Target, competence damage-inducible protein A from Dermatophilus congolensis: MSGEVLVPAADVVAALLDAGQTVATAESLTGGLVVAGLTAVPGSSAVVRGGVCAYSSEVKARVVGVSQSALVTGAVNAEVAAELAVGAVRLFGAQWGVGTTGAAGPDPSEDAQVGTVFIAVHGPQGEVGCQTVVERLSLTGERGAIRFATVEAAFRLLRQRL

Starting minibinder: QPRVRVKLERNPDNPDLWNLIVSIPLTPEDDGGPPVRERFYPLKGKDEALARKAEEDAKGAENLKEFEAVVAQAKRDLAAAEAAQ

Co-folded model of the target and the binder:
């Protein structure tokens, strides 16, 4: 058994409702699909604060507040993903933030090979040492498959933190 | 049985930043298929010996909960060392 478990958006929404907590997203390669998946769940308006698609590096910096030092070698790295997640929390006033960045293809992006993605989750202060965690994945398949696999991984990572 | 590997990397562009990295395999198989999932836990501080101690302590953790407790303690220790400057 691979140890991979699919986590549907409904499970994430239910866990957030149980915790009385909210979530927001700052998404690059996924283009809003993470927050779209969450908002497709009936009742999600109680827990989803919002999301932003921050697709260019300039917008990541200006709108989400991603630092220039994180962007110095491009936007596909752990630091940018982390800052997207933290920025989502600040921008939307949520307890949880989800950040995504990566190279969905078909061409490499910002010196990253196609399928390289970073997902970050930032959460409440009760877990001080681990408030922000980032996962790097090496995904295969076409652009759409990479984008949807990233969404599934984001749900899994967020659910594990809840 | 999942095999968890731990390493510590210093950020080459910011020498006060470290990443404690946990590699989590998708399968127990390890043929030229390295871990496709890595978790990054940032640490901040100038004291390299404390950062290296965190790496050593994290290698002793038996599960993710123990691992994250080591990270939390390392963050406190590094912050205390910085404040003592």
């Amino acid at each position: 058994m691979s140890g991979e478990v699919l986590v549907p958006a409904a499970d994430v929404v239910a866990a957030l409702l149980d915790a009385g907590q909210t979530v927001a997203t700052a998404e690059s390669l996924t283009g809003g699909l993470v927050v779209a998946g969450l908002t497709a769940v009936p009742g999600s308006s109680a827990v989803v604060r919002g999301g932003v698609c921050a697709y260019s590096s300039e917008v990541k910096a200006r709108v989400v507040g991603v630092s220039q030092s994180a962007l110095v070698t491009g936007a596909v790295n752990a630091e940018v993903a982390a800052e997207l997640a933290v920025g989502a929390v600040r921008l939307f006033g949520a307890q949880w933030g989800v950040g995504t960045t990566g190279a969905a293809g078909p061409d490499p992006s910002e010196d990253a090979q196609v399928g390289t993605v970073f997902i970050a989750v930032h959460g409440p202060q009760g877990e001080v040492g681990c408030q922000t965690v980032v996962e790097r994945l090496s995904l295969t398949g076409e652009r759409g498959a990479i984008r949807f696999a990233t969404v599934e991984a984001a749900f899994r990572l967020l659910r594990q933190r809840l | 049985q999942p095999r968890v590997r731990v390493k510590l990397e210093r950020n080459p562009d910011n020498p006060d930043l470290w990443n404690l990295i946990v590699s989590i395999p998708l399968t127990p198989e390890d043929d030229g298929g390295p871990p496709v999932r890595e978790r990054f836990y940032p640490l901040k501080g100038k004291d390299e010996a404390l950062a290296r101690k965190a790496e050593e302590d994290a290698k002793g953790a038996e599960n993710l909960k123990e691992f994250e407790a080591v990270v939390a303690q390392a963050k406190r220790d590094l912050a205390a060392a910085e404040a003592a400057q």

Every structure and binding outcome here is a prediction from modelling, not a measurement.

## Mutant 1

With V6P/V36D/Y41F, predicted binding is much weaker than for the starting design. The mutant cannot be placed reliably on the target. Originally, binder Val36 makes a backbone hydrogen bond with target Ser138, and binder Tyr41 rests against target Cys130 and Val133. Binder Val6 has no steady target contact, but proline there may disrupt the first strand.

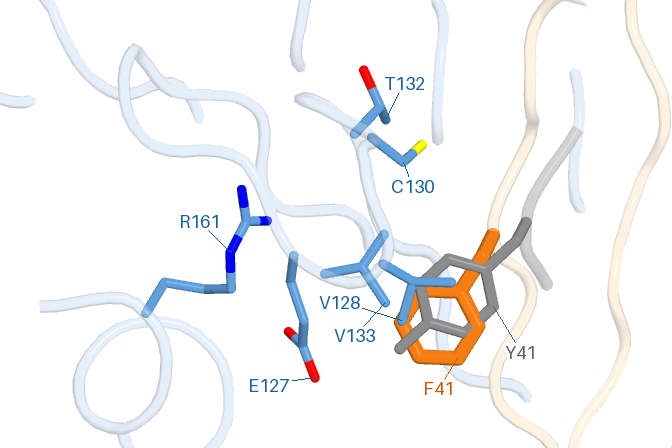
Y41F near target Cys130, Val133 and Arg161, with the old side chain gray, the new one orange and target residues blue. Each close-up shows one of several predicted models, with close polar atoms joined by dashes; only those that persist from model to model count as bonds in the text.

## Mutant 2

Predicted affinity falls sharply with R37N/E38H/Y41F. In the starting binder's third strand, Arg37 lies against target Glu135 and Leu137, while Glu38 holds target Arg136 by both a backbone hydrogen bond and a salt bridge. No dependable complex emerges for the mutant, possibly because these complementary charges are gone.

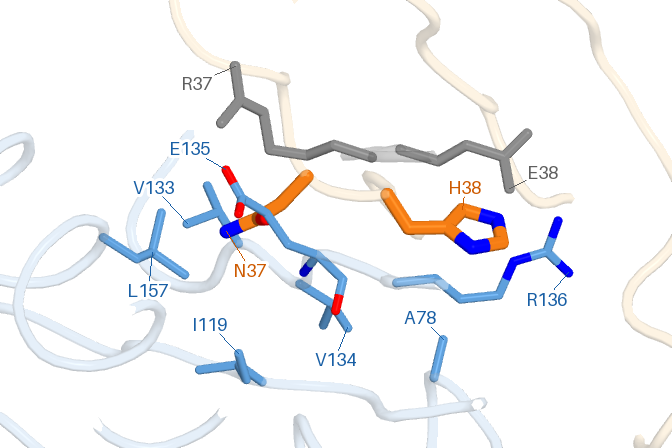
R37N/E38H overlaid on the earlier design's pose, near target Glu135 and Arg136.

## Mutant 3

F40Y/Y41F is predicted to bind more weakly. Binder Phe40 pairs its backbone with target Val134 and sets its ring against target Ala78, Phe118 and Val134. A hydroxyl may be costly to bury in this nonpolar patch, though the mutant's placement is too uncertain to show it.

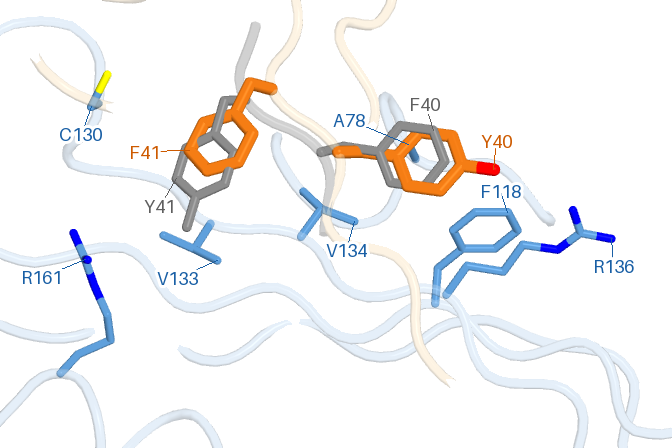
F40Y/Y41F with target Ala78, Phe118, Cys130, Val133 and Val134.

## Mutant 4

N19D/E38Y/F40L is predicted to be strongly deleterious. No clear binding mode remains. Tyrosine cannot reproduce binder Glu38's salt bridge to target Arg136, and leucine probably covers the patch around target Phe118 less well than a ring does. Binder Asn19 has no steady target contact, but its replacement may also contribute.

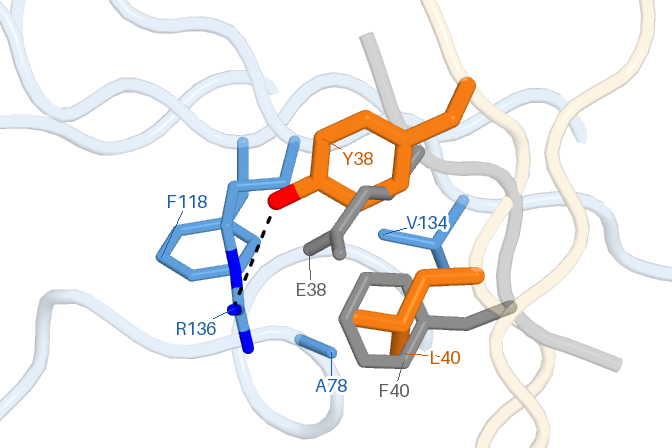
E38Y/F40L with target Ala78, Phe118, Val134 and Arg136.

## Mutant 5

Predicted affinity rises with Y41F/E55Y/K75Q, which becomes the best design so far. Binder Phe41 keeps tyrosine's contacts with target Cys130 and Val133, so the hydroxyl seems dispensable, and position 55 stays off the interface. In the binder's second helix, Lys75 only grazes target Val128 and Gly129, whereas Gln75 hydrogen-bonds to target Gln125 and the backbone of Gln131.

The binder also shifts: its Pro12 and Asp13 reach target Ser69, its Ala72 meets target Gly129, and its Asn11 loses a hydrogen bond to target Glu79. The glutamine amide is a plausible source of the gain, but its effect is not isolated.

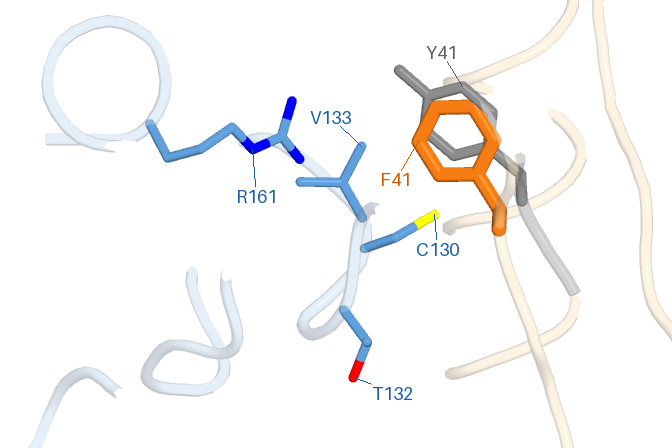
Y41F with target Cys130, Thr132, Val133 and Arg161.

## Mutant 6

Adding P12T/E38D/Q75M makes predicted binding much weaker. Binder Asp38 keeps both the backbone bond and the salt bridge to target Arg136. Met75, lacking an amide, gives up glutamine's hydrogen bonds and merely brushes target Cys130. The binder shifts, and its residues 12 and 13 let go of target Ser69. These losses seem to outweigh new packing, such as binder Leu17 against target Glu79.

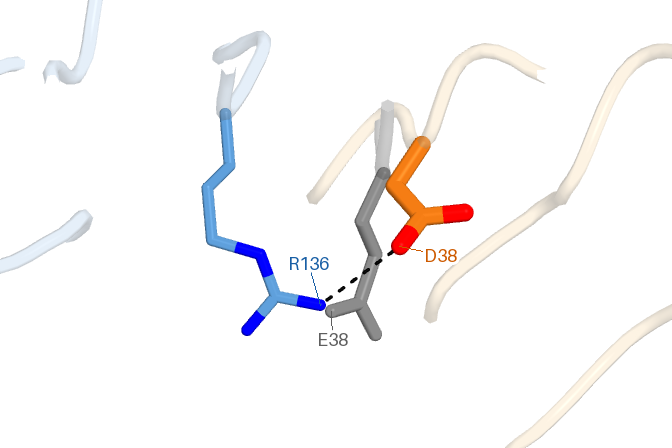
E38D beside target Arg136.

## Mutant 7

G32D/A74F decreases predicted affinity greatly. The mutant has no reliable docked position, yet neither binder Gly32, in a loop, nor Ala74, in the second helix, steadily touches the target beforehand. The contacts do not explain this result.

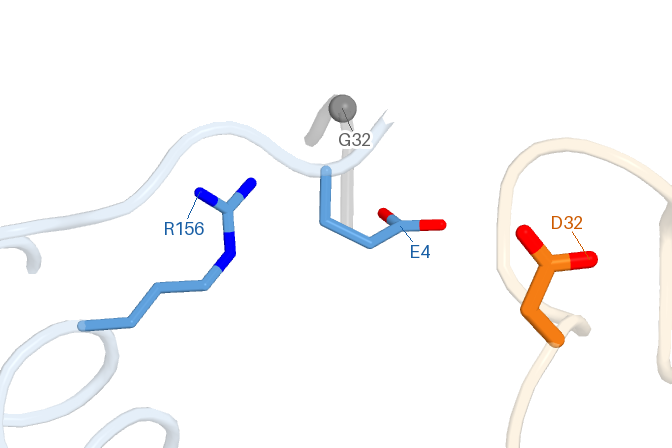
G32D overlaid on the earlier design's pose, with target Glu4 and Arg156.

## Mutant 8

The N11S/V36Y mutant is predicted to bind more weakly. Binder Tyr36, like valine, only skims target Arg136, Leu137 and Ser138. Binder Ser11 gains a hydrogen bond to target Glu79, but the pose shifts and binder Pro12 and Asp13 lose target Ser69. The exchange may be a poor one, despite some new packing elsewhere.

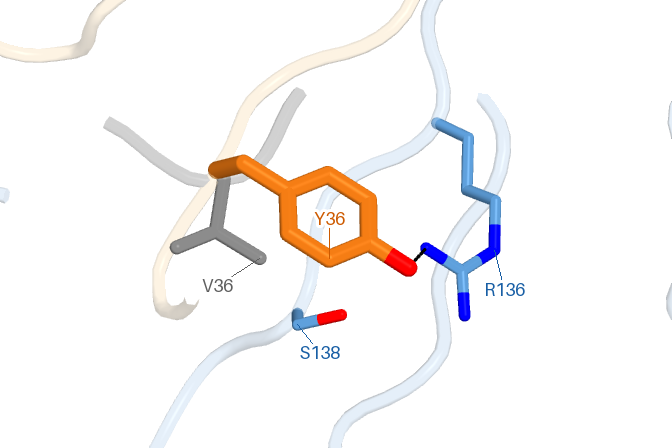
V36Y with target Arg136 and Ser138.

## Mutant 9

For K44P/Q75L, predicted affinity falls steeply. The bound arrangement becomes uncertain. Proline cannot keep binder Lys44's salt bridge to target Glu83 and may distort the third strand. Leucine cannot form binder Gln75's side-chain hydrogen bonds to target Gln125 and Gln131. Either mutation could be responsible.

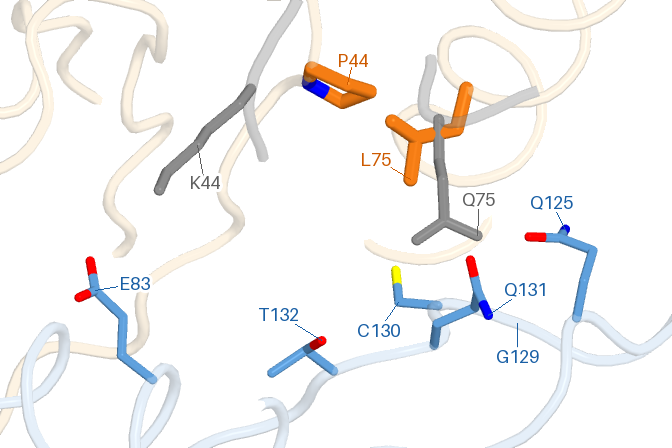
K44P/Q75L overlaid on the earlier design's pose, with target Glu83, Gln125 and Gln131.

## Mutant 10

R37I/F41S/Q75G is predicted to be highly deleterious. It removes the side chains behind binder Arg37's salt bridge to target Glu135, Phe41's packing against target Cys130 and Val133, and Gln75's hydrogen bonds. Stripping strand and helix together probably explains why no convincing complex forms.

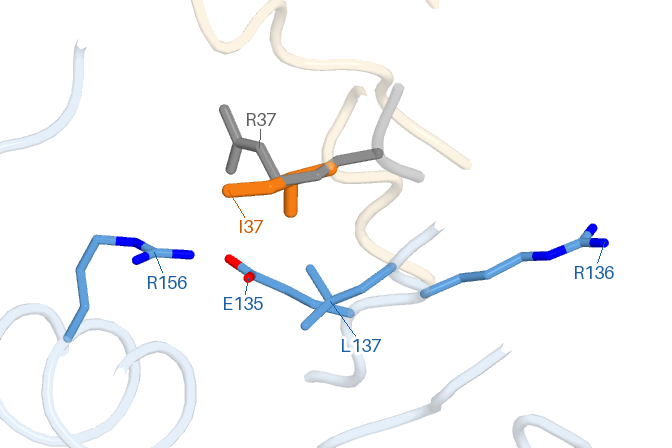
R37I with target Glu135, Arg136, Leu137 and Arg156.

## Mutant 11

Predicted binding is far weaker with R39K/E68H. Binder Lys39 preserves arginine's salt bridge to target Glu135 and hydrogen bond to target Gln160. Binder His68, however, leans on target Val128 in place of glutamate's salt bridge to target Arg161. Hydrogen bonds from binder Asp13 to target Ser69 and from binder Gln75 to target Gln131 also disappear. The lost charge pair is a likely cause, though R39K may share the blame.

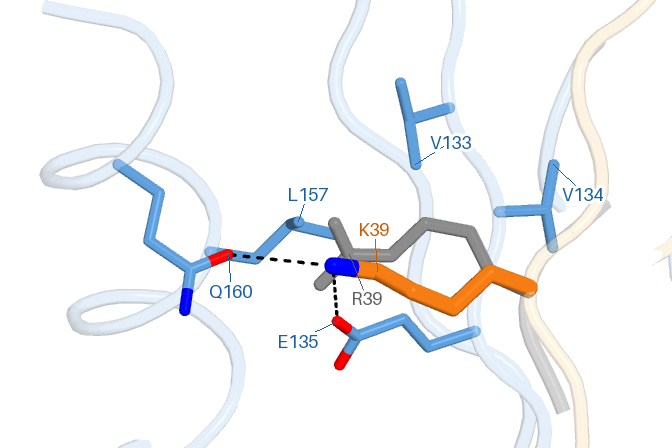
R39K with target Val133, Glu135 and Gln160.

## Mutant 12

With E68L/R76K, predicted affinity decreases sharply. Binder Arg76 has only glancing contact with target Gln125 and Glu127, so suspicion falls on Leu68, which offers no negative charge to target Arg161. The mutant's own contacts cannot be modelled with confidence.

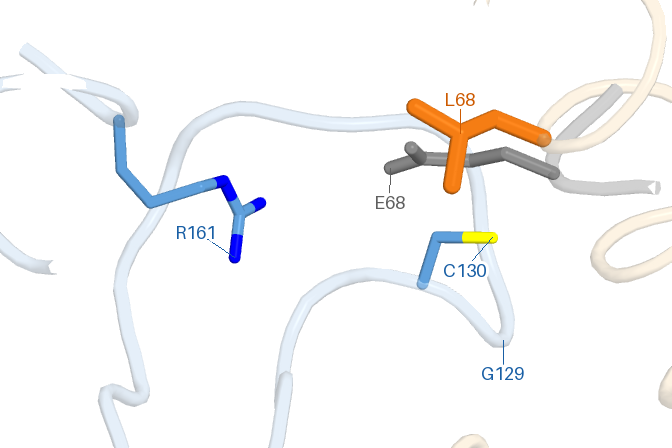
E68L with target Gly129, Cys130 and Arg161.

## Mutant 13

V36D/A72E is predicted to bind more tightly, and both mutations join the best design so far. Binder Asp36 stays at the fringe, as valine does. Where binder Ala72 simply touches target Gly129, the longer Glu72 hydrogen-bonds to that residue's backbone and also contacts target Cys130. This added hold on the target loop may account for the gain, even though binder Gln75 loses its bond to target Gln125.

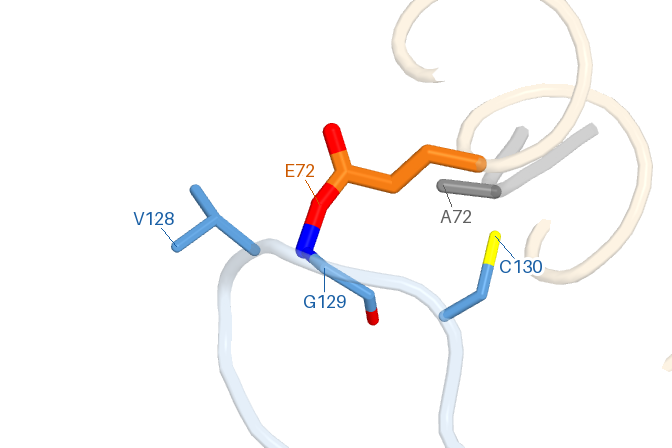
A72E with target Val128, Gly129 and Cys130.

## Mutant 14

Predicted affinity falls with P42V/E68W. Binder Pro42 sits against target Thr132 and Val134, whereas Val42 hardly reaches target Cys130 and Thr132. Binder Trp68 trades the salt bridge with target Arg161 for contact with Val128, and binder Phe40 separates from target Phe118. Bulk at position 68 appears to be no substitute for charge, although looser strand packing may matter too.

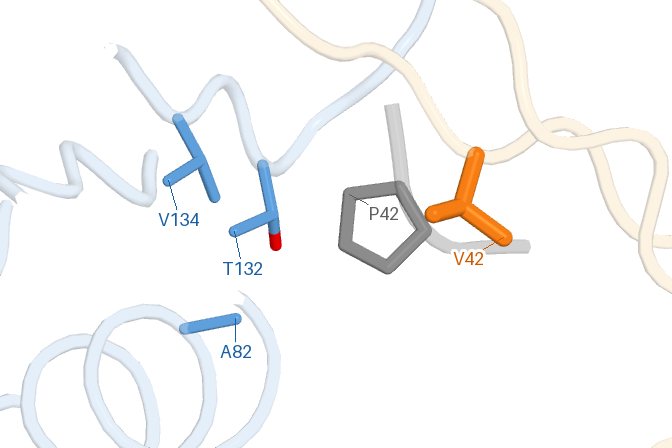
P42V with target Ala82, Thr132 and Val134.

## Mutant 15

P12Y/R37Q/F40W gives much weaker predicted binding. The model finds no trustworthy placement. Glutamine lacks the charge that binder Arg37 offers target Glu135, tryptophan may be too large for the patch at target Ala78, Phe118 and Val134, and replacing binder Pro12 could disturb the loop that meets target Ser69.

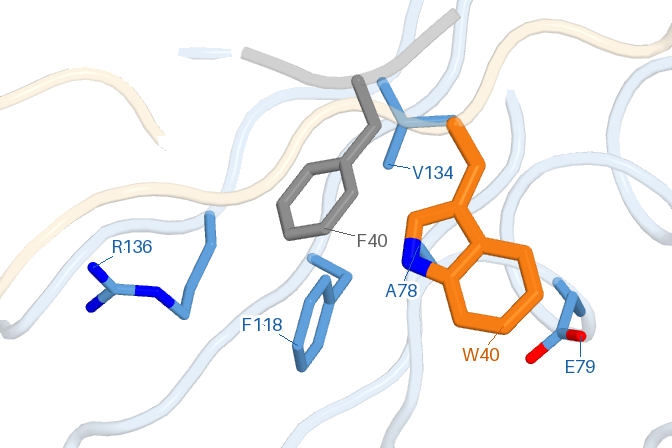
F40W overlaid on the earlier design's pose, with target Ala78, Phe118, Val134 and Arg136.

## Mutant 16

Predicted affinity increases greatly with E62R/F67L, and both mutations are kept. Neither binder position has a steady target contact before or after. Elsewhere, binder Glu68 gains packing against target Cys130, and binder Gln75 gains a hydrogen bond to the backbone of target Gly129. The mutations may help seat the second helix indirectly, but the contacts do not fully explain so large a change.

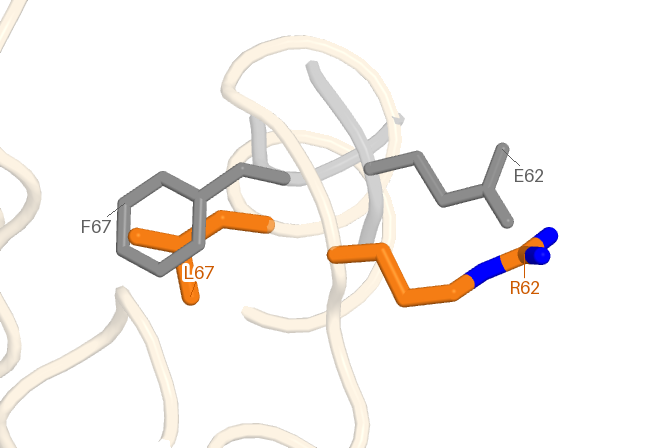
E62R/F67L, with no target residue close enough to be drawn.

## Mutant 17

R37E/F40L is predicted to bind far more weakly. No well-defined complex results. Reversing binder Arg37's charge probably turns attraction to target Glu135 into repulsion, even if it eases the like-charge approach to target Arg156. Leucine also removes the binder's ring from the patch around target Phe118.

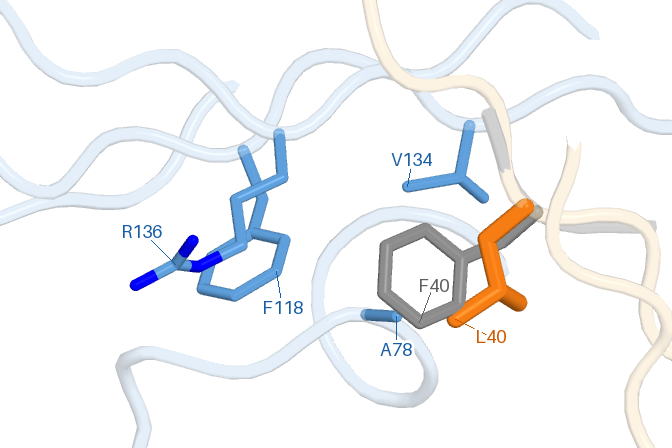
F40L with target Ala78, Phe118, Val134 and Arg136.

## What the predictions favor

The best design overall is mutant 16, which carries V36D/Y41F/E55Y/E62R/F67L/A72E/K75Q relative to the start: QPRVRVKLERNPDNPDLWNLIVSIPLTPEDDGGPPDRERFFPLKGKDEALARKAYEDAKGARNLKELEAVVEQAQRDLAAAEAAQ

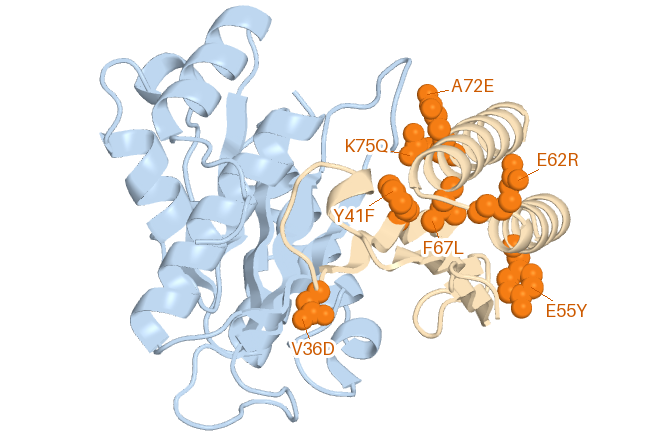
The whole final complex, with the target pale blue, the binder pale orange and side chains that differ from the start as orange spheres.

This complex is modelled with confidence. Because every mutant combines mutations, the preferences at single positions are inferences.

The predictions favor a binder strand that pairs its backbone, at positions 38 and 40, with target Arg136 and Val134. Its charges complement the target's: binder Arg37 and Arg39 meet target Glu135, binder Glu38 meets target Arg136, and binder Lys44 meets target Glu83. Its nonpolar residues supply the packing, with Phe40 on target Ala78, Phe118 and Val134, an aromatic ring at 41 on target Cys130 and Val133, and Pro42 on target Thr132 and Val134.

On the binder's second helix, they favor an acid at 68 for target Arg161, plus long polar side chains, Glu72 and Gln75, that hydrogen-bond to the target's loop backbone at Gly129 and Gln131. Binder Pro12 and Asp13 add a hold on target Ser69, and the pair Arg62 and Leu67 appears to help from outside the interface.

The predictions argue against removing the strand's charges, swapping binder Phe40 for leucine, tyrosine or tryptophan, putting hydrophobic residues at 68 or 75, and introducing new prolines into the binder's strands.